Antibody recognition of a mixed polar and apolar surface on a bacterial cytoplasmic protein

The site on this bacterial cytoplasmic protein interleaves hydrophobic side chains with charged groups and exposed backbone, across helices and loops. A binder must cover the apolar surface while compensating the polar groups that it separates from water.

The target sequence is: MEKKILFYGMTKEKMCFNHILLNALDLSEAGFEVKIIFEGGSVTLVENFEKENTGPYKKVKEKGLIAGICFACSKALGVLEANEKSGLPLLNDMMGHAGIKKYAEEGYEIISM

The starting antibody Fv is: VH: QVQLQQSGPRLVRPSQTLSLTCAISGDSDPSDVYIYSWIRQSPSRGLEWLGRTNNLGDKYNKYAVSVESRITVNPDTSRNQFTLQLNSVTPEDTALYYCARESVFSPELGAFDYWGQGTLVTVSS VL: QSALTQPASVSGSPGQSITISCTGTSSDVGRGYNVHWYQQHPDKAPKVLLYENSNRASGVSSRFSGSKSGNTASLTISGLQAEDQADYHCQSWGSSSRYVFGGGTKLTVL

This is the structural model for those sequences.
Amino acid sequence: MEKKILFYGMTKEKMCFNHILLNALDLSEAGFEVKIIFEGGSVTLVENFEKENTGPYKKVKEKGLIAGICFACSKALGVLEANEKSGLPLLNDMMGHAGIKKYAEEGYEIISM
Amino acid sequence: QVQLQQSGPRLVRPSQTLSLTCAISGDSDPSDVYIYSWIRQSPSRGLEWLGRTNNLGDKYNKYAVSVESRITVNPDTSRNQFTLQLNSVTPEDTALYYCARESVFSPELGAFDYWGQGTLVTVSS
Amino acid sequence: QSALTQPASVSGSPGQSITISCTGTSSDVGRGYNVHWYQQHPDKAPKVLLYENSNRASGVSSRFSGSKSGNTASLTISGLQAEDQADYHCQSWGSSSRYVFGGGTKLTVL
Repeated sequence: MEKKILFYGMTKEKMCFNHILLNALDLSEAGFEVKIIFEGGSVTLVENFEKENTGPYKKVKEKGLIAGICFACSKALGVLEANEKSGLPLLNDMMGHAGIKKYAEEGYEIISM
Repeated sequence: QVQLQQSGPRLVRPSQTLSLTCAISGDSDPSDVYIYSWIRQSPSRGLEWLGRTNNLGDKYNKYAVSVESRITVNPDTSRNQFTLQLNSVTPEDTALYYCARESVFSPELGAFDYWGQGTLVTVSS
Repeated sequence: QSALTQPASVSGSPGQSITISCTGTSSDVGRGYNVHWYQQHPDKAPKVLLYENSNRASGVSSRFSGSKSGNTASLTISGLQAEDQADYHCQSWGSSSRYVFGGGTKLTVL
């Protein structure tokens, strides 16, 4: 039975977020359906990950595991333009923020970090 | 209820600095994040956003491209107010200046939900 | 300079419905950025009317409604009344991550 995991990434700490990326790759290789959302302070990490374009972030993005980046948090934290340039979706389904409702309804297990 | 009360001069000479203050009073949700902006209005340009700060500090300040070399917006959390400084003004900076607030987490997300009363600033010799 | 296009003026008679458009681009409104609407009476500050395309601010009559499709947001005022005579502004985010307003629409109630 295939399991579905959503990582709802909240941490602004790059080292901690890299663990989300590593777990996403590991689970994806094991046959899980995996999605990642950049929420809260983590929206500020995307610009740096895009500039580096190496390691687990590059692989995660190439595999299409990133569902998107919170629009409202990107705006509030001054990184909306940088995040637009990533080509990733800017999610605003929960009053301008990225919500989990769609994933909960689709049977995803939600991991918030 | 929240109120934004503006103060500052109505006449500024060319090449000088325009300085305005916006004082915030009333109930705000301490768990929210508020963004405070300066917006001006003229017959030729309509409403024009100039810049912003927030209650997290000035690290996330943003300014409109048209004024970014001349503008500073500073929070003063100890006085619950924020200021506009626009340097090297010309007659084209003559406008009605507003301060305005938006909330990151309240139901009117992204909209300027409270505005100051407006200050008409004339830049003239 | 406005990045959002509104008609400069619109007019209607009491009881009629009118629609004011606010057109952006595929890089902003068409990308999914929400649009807000403000009503401004003479010598008054703007007041939020609609937020997030279609939600009415507190105390706003149900005669005001909004929608967004493609690159265009619309404000509709049904059952026009004399007090609706005002300037109407739309606002969103521009492609450069900055706030943008429409040029404004003067509504005249005849």

Numbering is sequential along each chain. Antibody residues are marked HC (heavy chain) or LC (light chain), and unmarked residues belong to the target. All structures and binding outcomes here are computed rather than measured. The starting design is the current lead until a mutant improves on it.

1. Once L to I at HC position 56 and R to Y at LC position 31 are in the sequence, predicted affinity is lower. HC L56 only grazes L77, whereas LC R31 rests against E84 and hydrogen-bonds to its backbone. Losing a cation beside this glutamate may matter, but the mutant has no reliable pose and the substitutions cannot be separated.

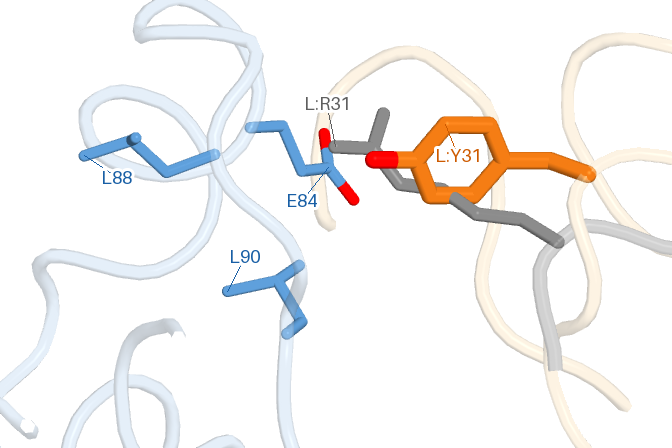
R to Y at LC position 31 near E84, L88 and L90, with the old side chain gray, the new orange and target residues blue. The close-ups each come from a single predicted structure, whose polar contacts are dashed; only those that persist from model to model count as bonds in the text.

2. The change from S to D at LC position 96 is predicted to hurt binding. This CDR-L3 serine lies at the edge of E81, so a carboxylate could be repelled, although the mutant cannot be placed well enough to tell.

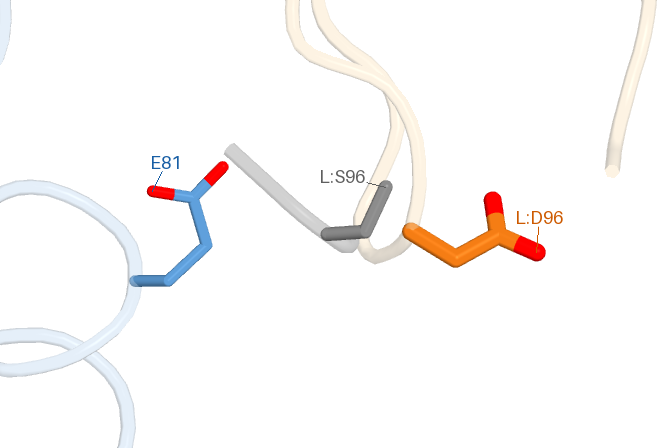
S to D at LC position 96, beside E81.

3. The mutant with I to V at HC position 35 and L to D at HC position 56, set against the current lead, is a weaker predicted binder. HC I35 in CDR-H1 covers A76, and HC L56 brushes L77. No dependable pose emerges; either reduced coverage of the alanine or a charge near the leucine could be responsible.

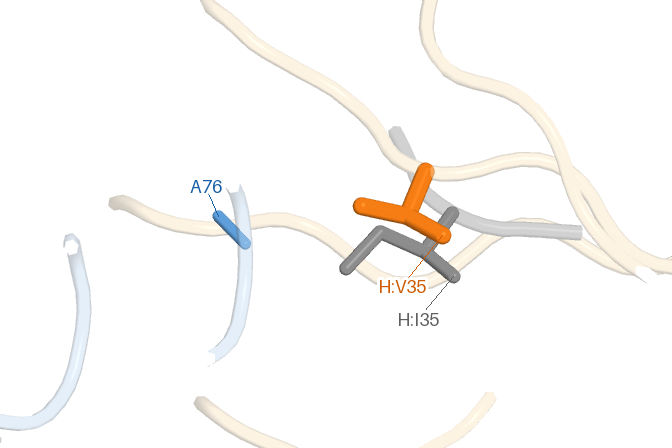
I to V at HC position 35, beside A76.

4. For L to I at HC position 109 with W to Y at LC position 93, the computed binding verdict is favorable. HC I109 keeps the contact with M95 but not G96. LC Y93 stays against F71 and K75, relinquishes L80 and gains a hydrogen bond to K75. A phenol plausibly suits this junction of aromatic and charged surface, though neither substitution is tested alone. Both are carried forward.

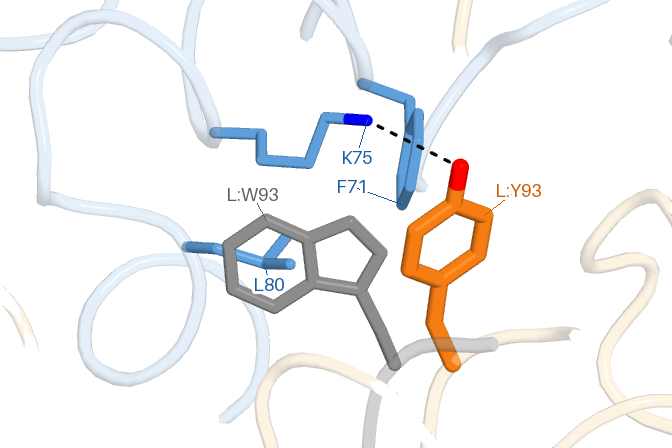
W to Y at LC position 93, with F71, K75 and L80.

5. The mutant with E to L at HC position 102 and E to G at HC position 108 is expected to bind far less tightly than the current lead. In CDR-H3, HC E102 forms a salt bridge with K75, while HC E108 has no persistent partner. The mutant's placement is uncertain. Removing the lysine's counter-charge is a likely cost, and glycine might also loosen the loop.

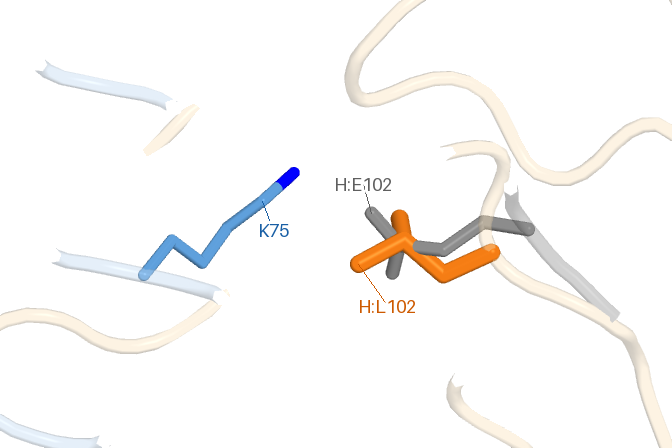
E to L at HC position 102 near K75, with the mutant superposed on the earlier design's pose.

6. With R to Y at LC position 98 in the sequence, predicted affinity is higher. The arginine makes no lasting contact, but the tyrosine lies against K75, G78 and L80 and hydrogen-bonds to the backbone of G78, V79 and L80. This apparently outweighs the loss of LC R31 packing against E84 and of the hydrogen bond from LC Y93 to K75. The mutant becomes the current lead.

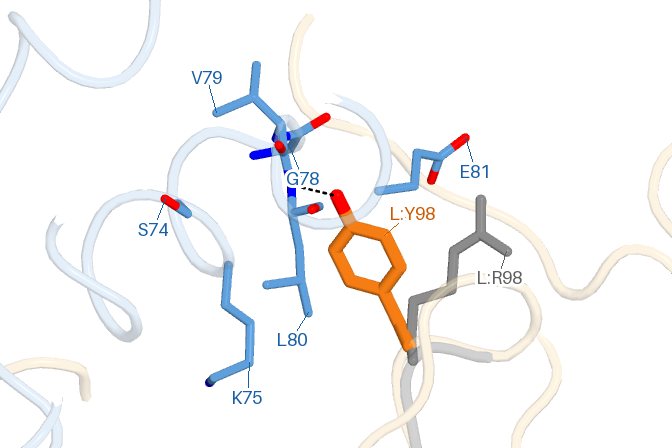
R to Y at LC position 98, with K75, G78, V79 and L80.

7. Changing Y to N at LC position 33 and Y to W at LC position 93 hurts modelled binding. LC Y33 in CDR-L1 covers F71 and L90 and hydrogen-bonds to E84; asparagine maintains none of this. LC W93 keeps F71 and exchanges K75 for L80. Elsewhere, LC R31 gains a salt bridge to E84 and LC Y98 engages E81, but LC G32 loses N92 and LC Y51 loses M95. The gains seem insufficient to replace the lost contacts.

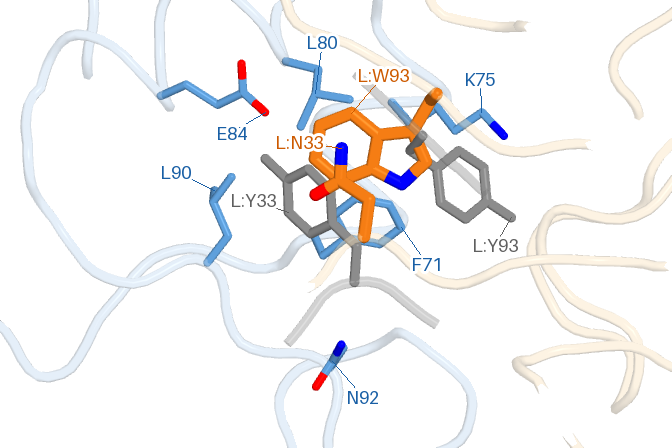
Y to W at LC position 93 and Y to N at LC position 33, with F71, K75, L80, E84 and L90.

8. Relative to the current lead, the mutant with E to R at HC position 108 and Y to W at LC position 93 is a much weaker predicted binder. It replaces the tyrosine facing F71 and K75 and yields no trustworthy pose. The starting design accommodates this tryptophan, which casts suspicion on the charge reversal, but HC E108 has no stable contact that would explain the result.

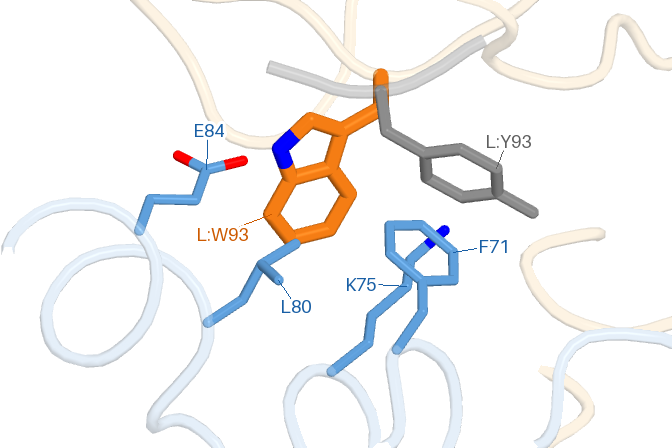
Y to W at LC position 93, with F71, K75, L80 and E84.

9. For N to L at HC position 54 with G to D at HC position 110, the predicted effect on binding is favorable. HC L54, like the asparagine, only skims A76. HC G110 scarcely reaches K75, whereas HC D110 settles against M95 as HC I109 releases it. This exchange does not clearly explain the gain. Both substitutions enter the current lead.

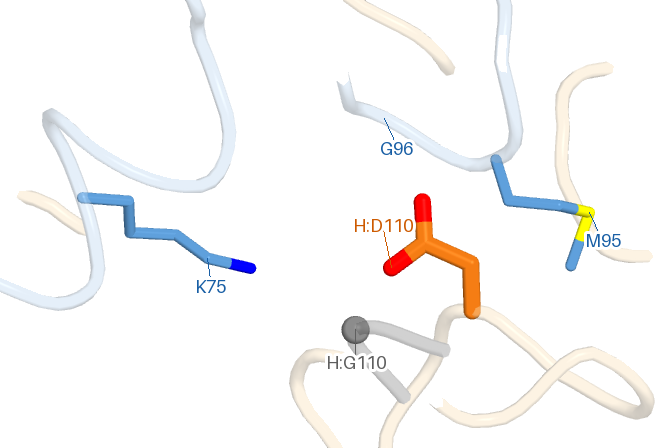
G to D at HC position 110, with K75, M95 and G96.

10. The mutant with R to V at LC position 31 is expected to bind less tightly than the current lead. There, LC R31 again lies against E84, a contact the short, neutral valine does not keep. LC S27 and LC S95 pick up E84 and LC Y93 reaches L80, but HC I35 loses A76, LC Y33 loses L90 and LC Y98 loses K75. The arginine may therefore help to seat the wider interface.

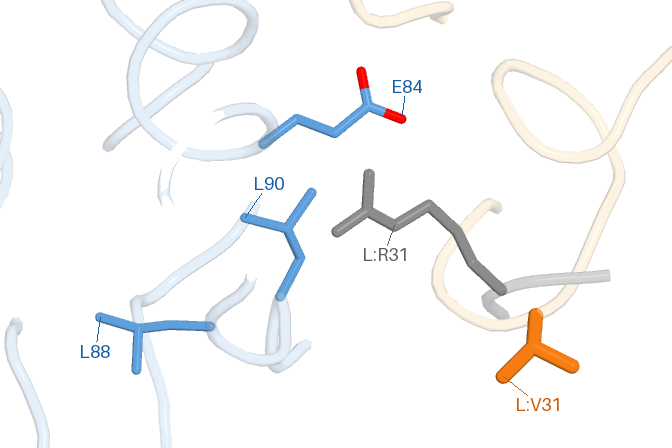
R to V at LC position 31, with E84, L88 and L90.

11. Once I to Y at HC position 35 and V to L at HC position 104 are introduced, predicted affinity is far lower. Both original residues abut A76, and the HC V104 backbone hydrogen-bonds to H97. The larger replacements may crowd the alanine, although no reliable pose confirms this.

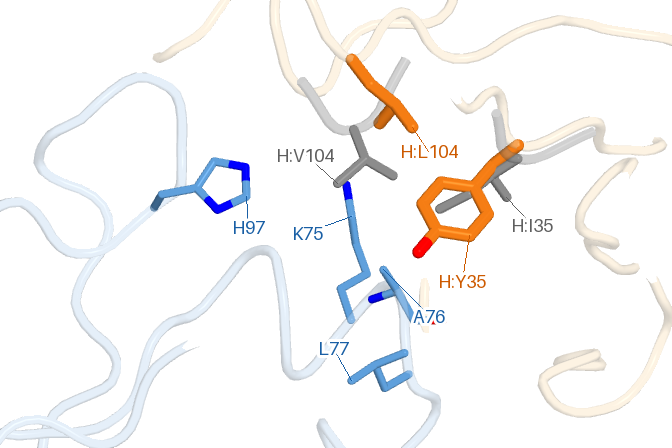
V to L at HC position 104 and I to Y at HC position 35 near A76 and H97, superposed on the earlier design's pose.

12. The change from Y to K at LC position 51 is predicted to impair binding. This framework tyrosine leans on M95; the lysine finds no steady partner, and HC D110 also loses M95. An aromatic face probably suits the methionine better than a flexible, charged chain.

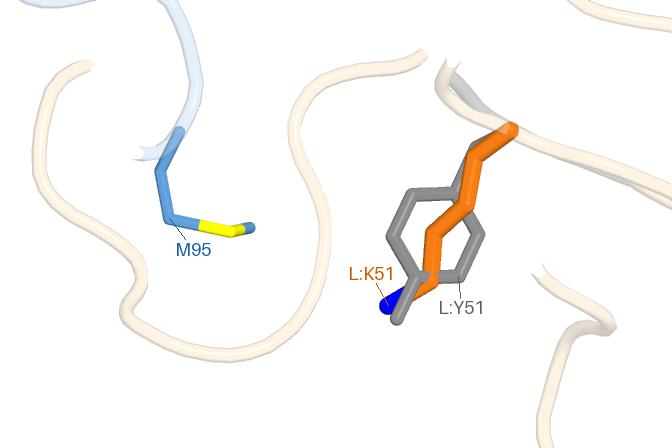
Y to K at LC position 51, beside M95.

13. The mutant with Y to M at LC position 93, set against the current lead, is a far weaker predicted binder. Methionine still meets F71 and K75, though HC D110 parts from M95. These contacts hardly account for so large a drop, but a rigid ring may support the interface in a way that methionine cannot.

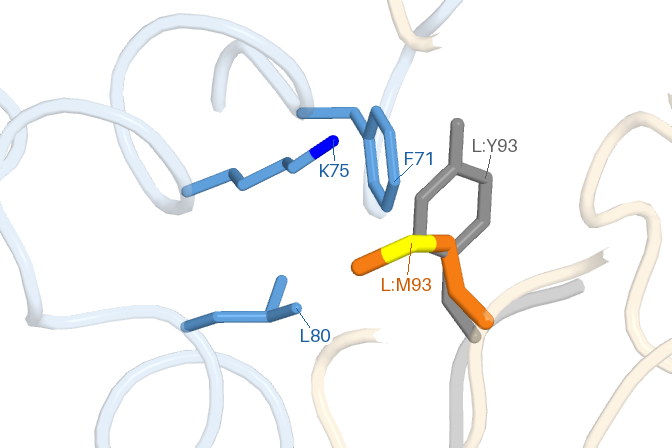
Y to M at LC position 93, with F71, K75 and L80.

14. For I to G at HC position 35 with Y to P at LC position 33, the computed binding verdict is strongly unfavorable. Glycine removes the side chain covering A76, while proline removes the phenol serving F71, L90 and E84 and may distort CDR-L1. The complex is not confidently modelled, and either substitution could dominate.

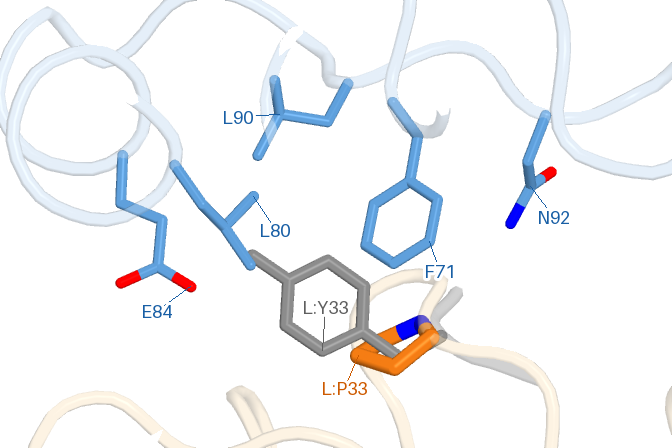
Y to P at LC position 33 near F71, E84 and L90, superposed on the earlier design's pose.

15. The mutant with E to Q at HC position 102 and Y to D at LC position 33 is expected to bind much less tightly than the current lead. Glutamine cannot preserve the salt bridge to K75, and aspartate replaces the ring against F71 and L90 with a negative charge near E84. Without a dependable pose, both remain plausible causes.

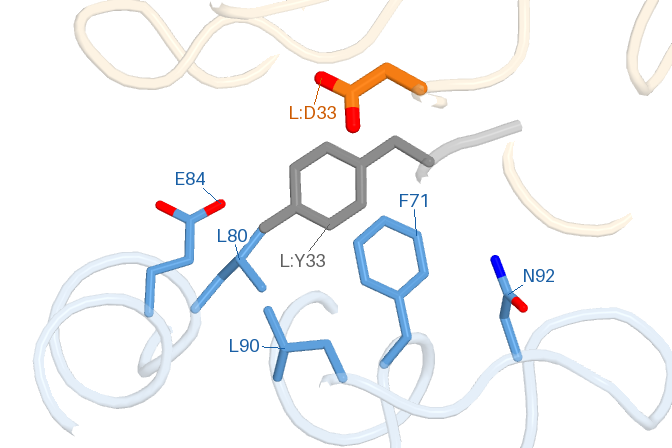
Y to D at LC position 33, with F71, E84 and L90.

16. With R to G at LC position 31 and Y to M at LC position 33 in place, predicted affinity is far lower. Glycine gives up the arginine's contact with E84. Methionine touches F71 and E84 but loses L90 and the hydrogen bond to E84, suggesting that the pair leaves this glutamate poorly compensated.

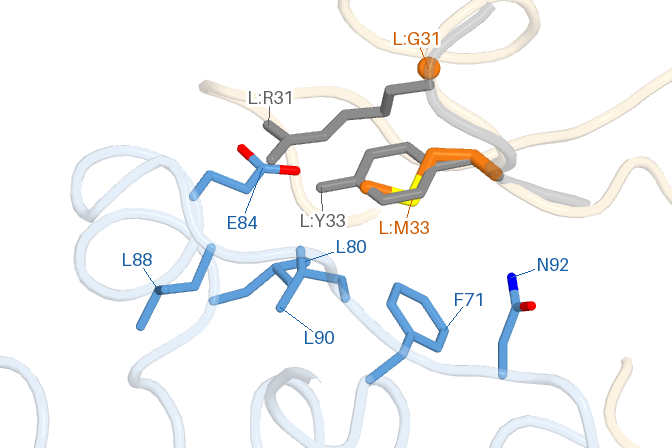
Y to M at LC position 33 and R to G at LC position 31, with F71, E84 and L90.

The best design overall is mutant 9: VH: QVQLQQSGPRLVRPSQTLSLTCAISGDSDPSDVYIYSWIRQSPSRGLEWLGRTLNLGDKYNKYAVSVESRITVNPDTSRNQFTLQLNSVTPEDTALYYCARESVFSPEIDAFDYWGQGTLVTVSS VL: QSALTQPASVSGSPGQSITISCTGTSSDVGRGYNVHWYQQHPDKAPKVLLYENSNRASGVSSRFSGSKSGNTASLTISGLQAEDQADYHCQSYGSSSYYVFGGGTKLTVL

It differs from the start by HC L54, HC I109, HC D110, LC Y93 and LC Y98. Its predicted binding is far better than that of the starting design, and its interface is modelled with moderate confidence.

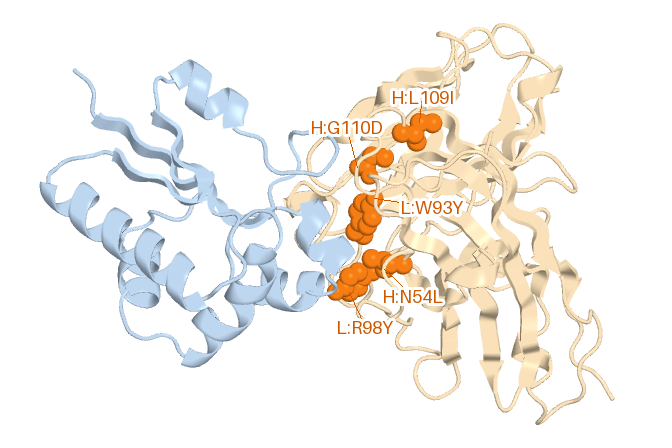
The final complex, with the target pale blue, the binder pale orange and side chains that differ from the start as orange spheres.

The predictions favor light-chain tyrosines that combine apolar coverage with hydrogen-bonding capacity: LC Y98 along the backbone from G78 to L80, LC Y93 against F71 and K75, and LC Y51 on M95. They also favor the long, cationic LC R31 beside E84. Single substitutions support each of these choices. Paired substitutions point, less directly, to LC Y33 across F71, L90 and E84, an acidic HC E102 opposite K75, medium-sized branched HC I35 and HC V104 around A76, and HC D110 beside M95. The predictions disfavor replacing these rings with nonaromatic side chains or placing an acid next to E81, and probably also neutralizing the partner of K75 or changing the bulk around A76.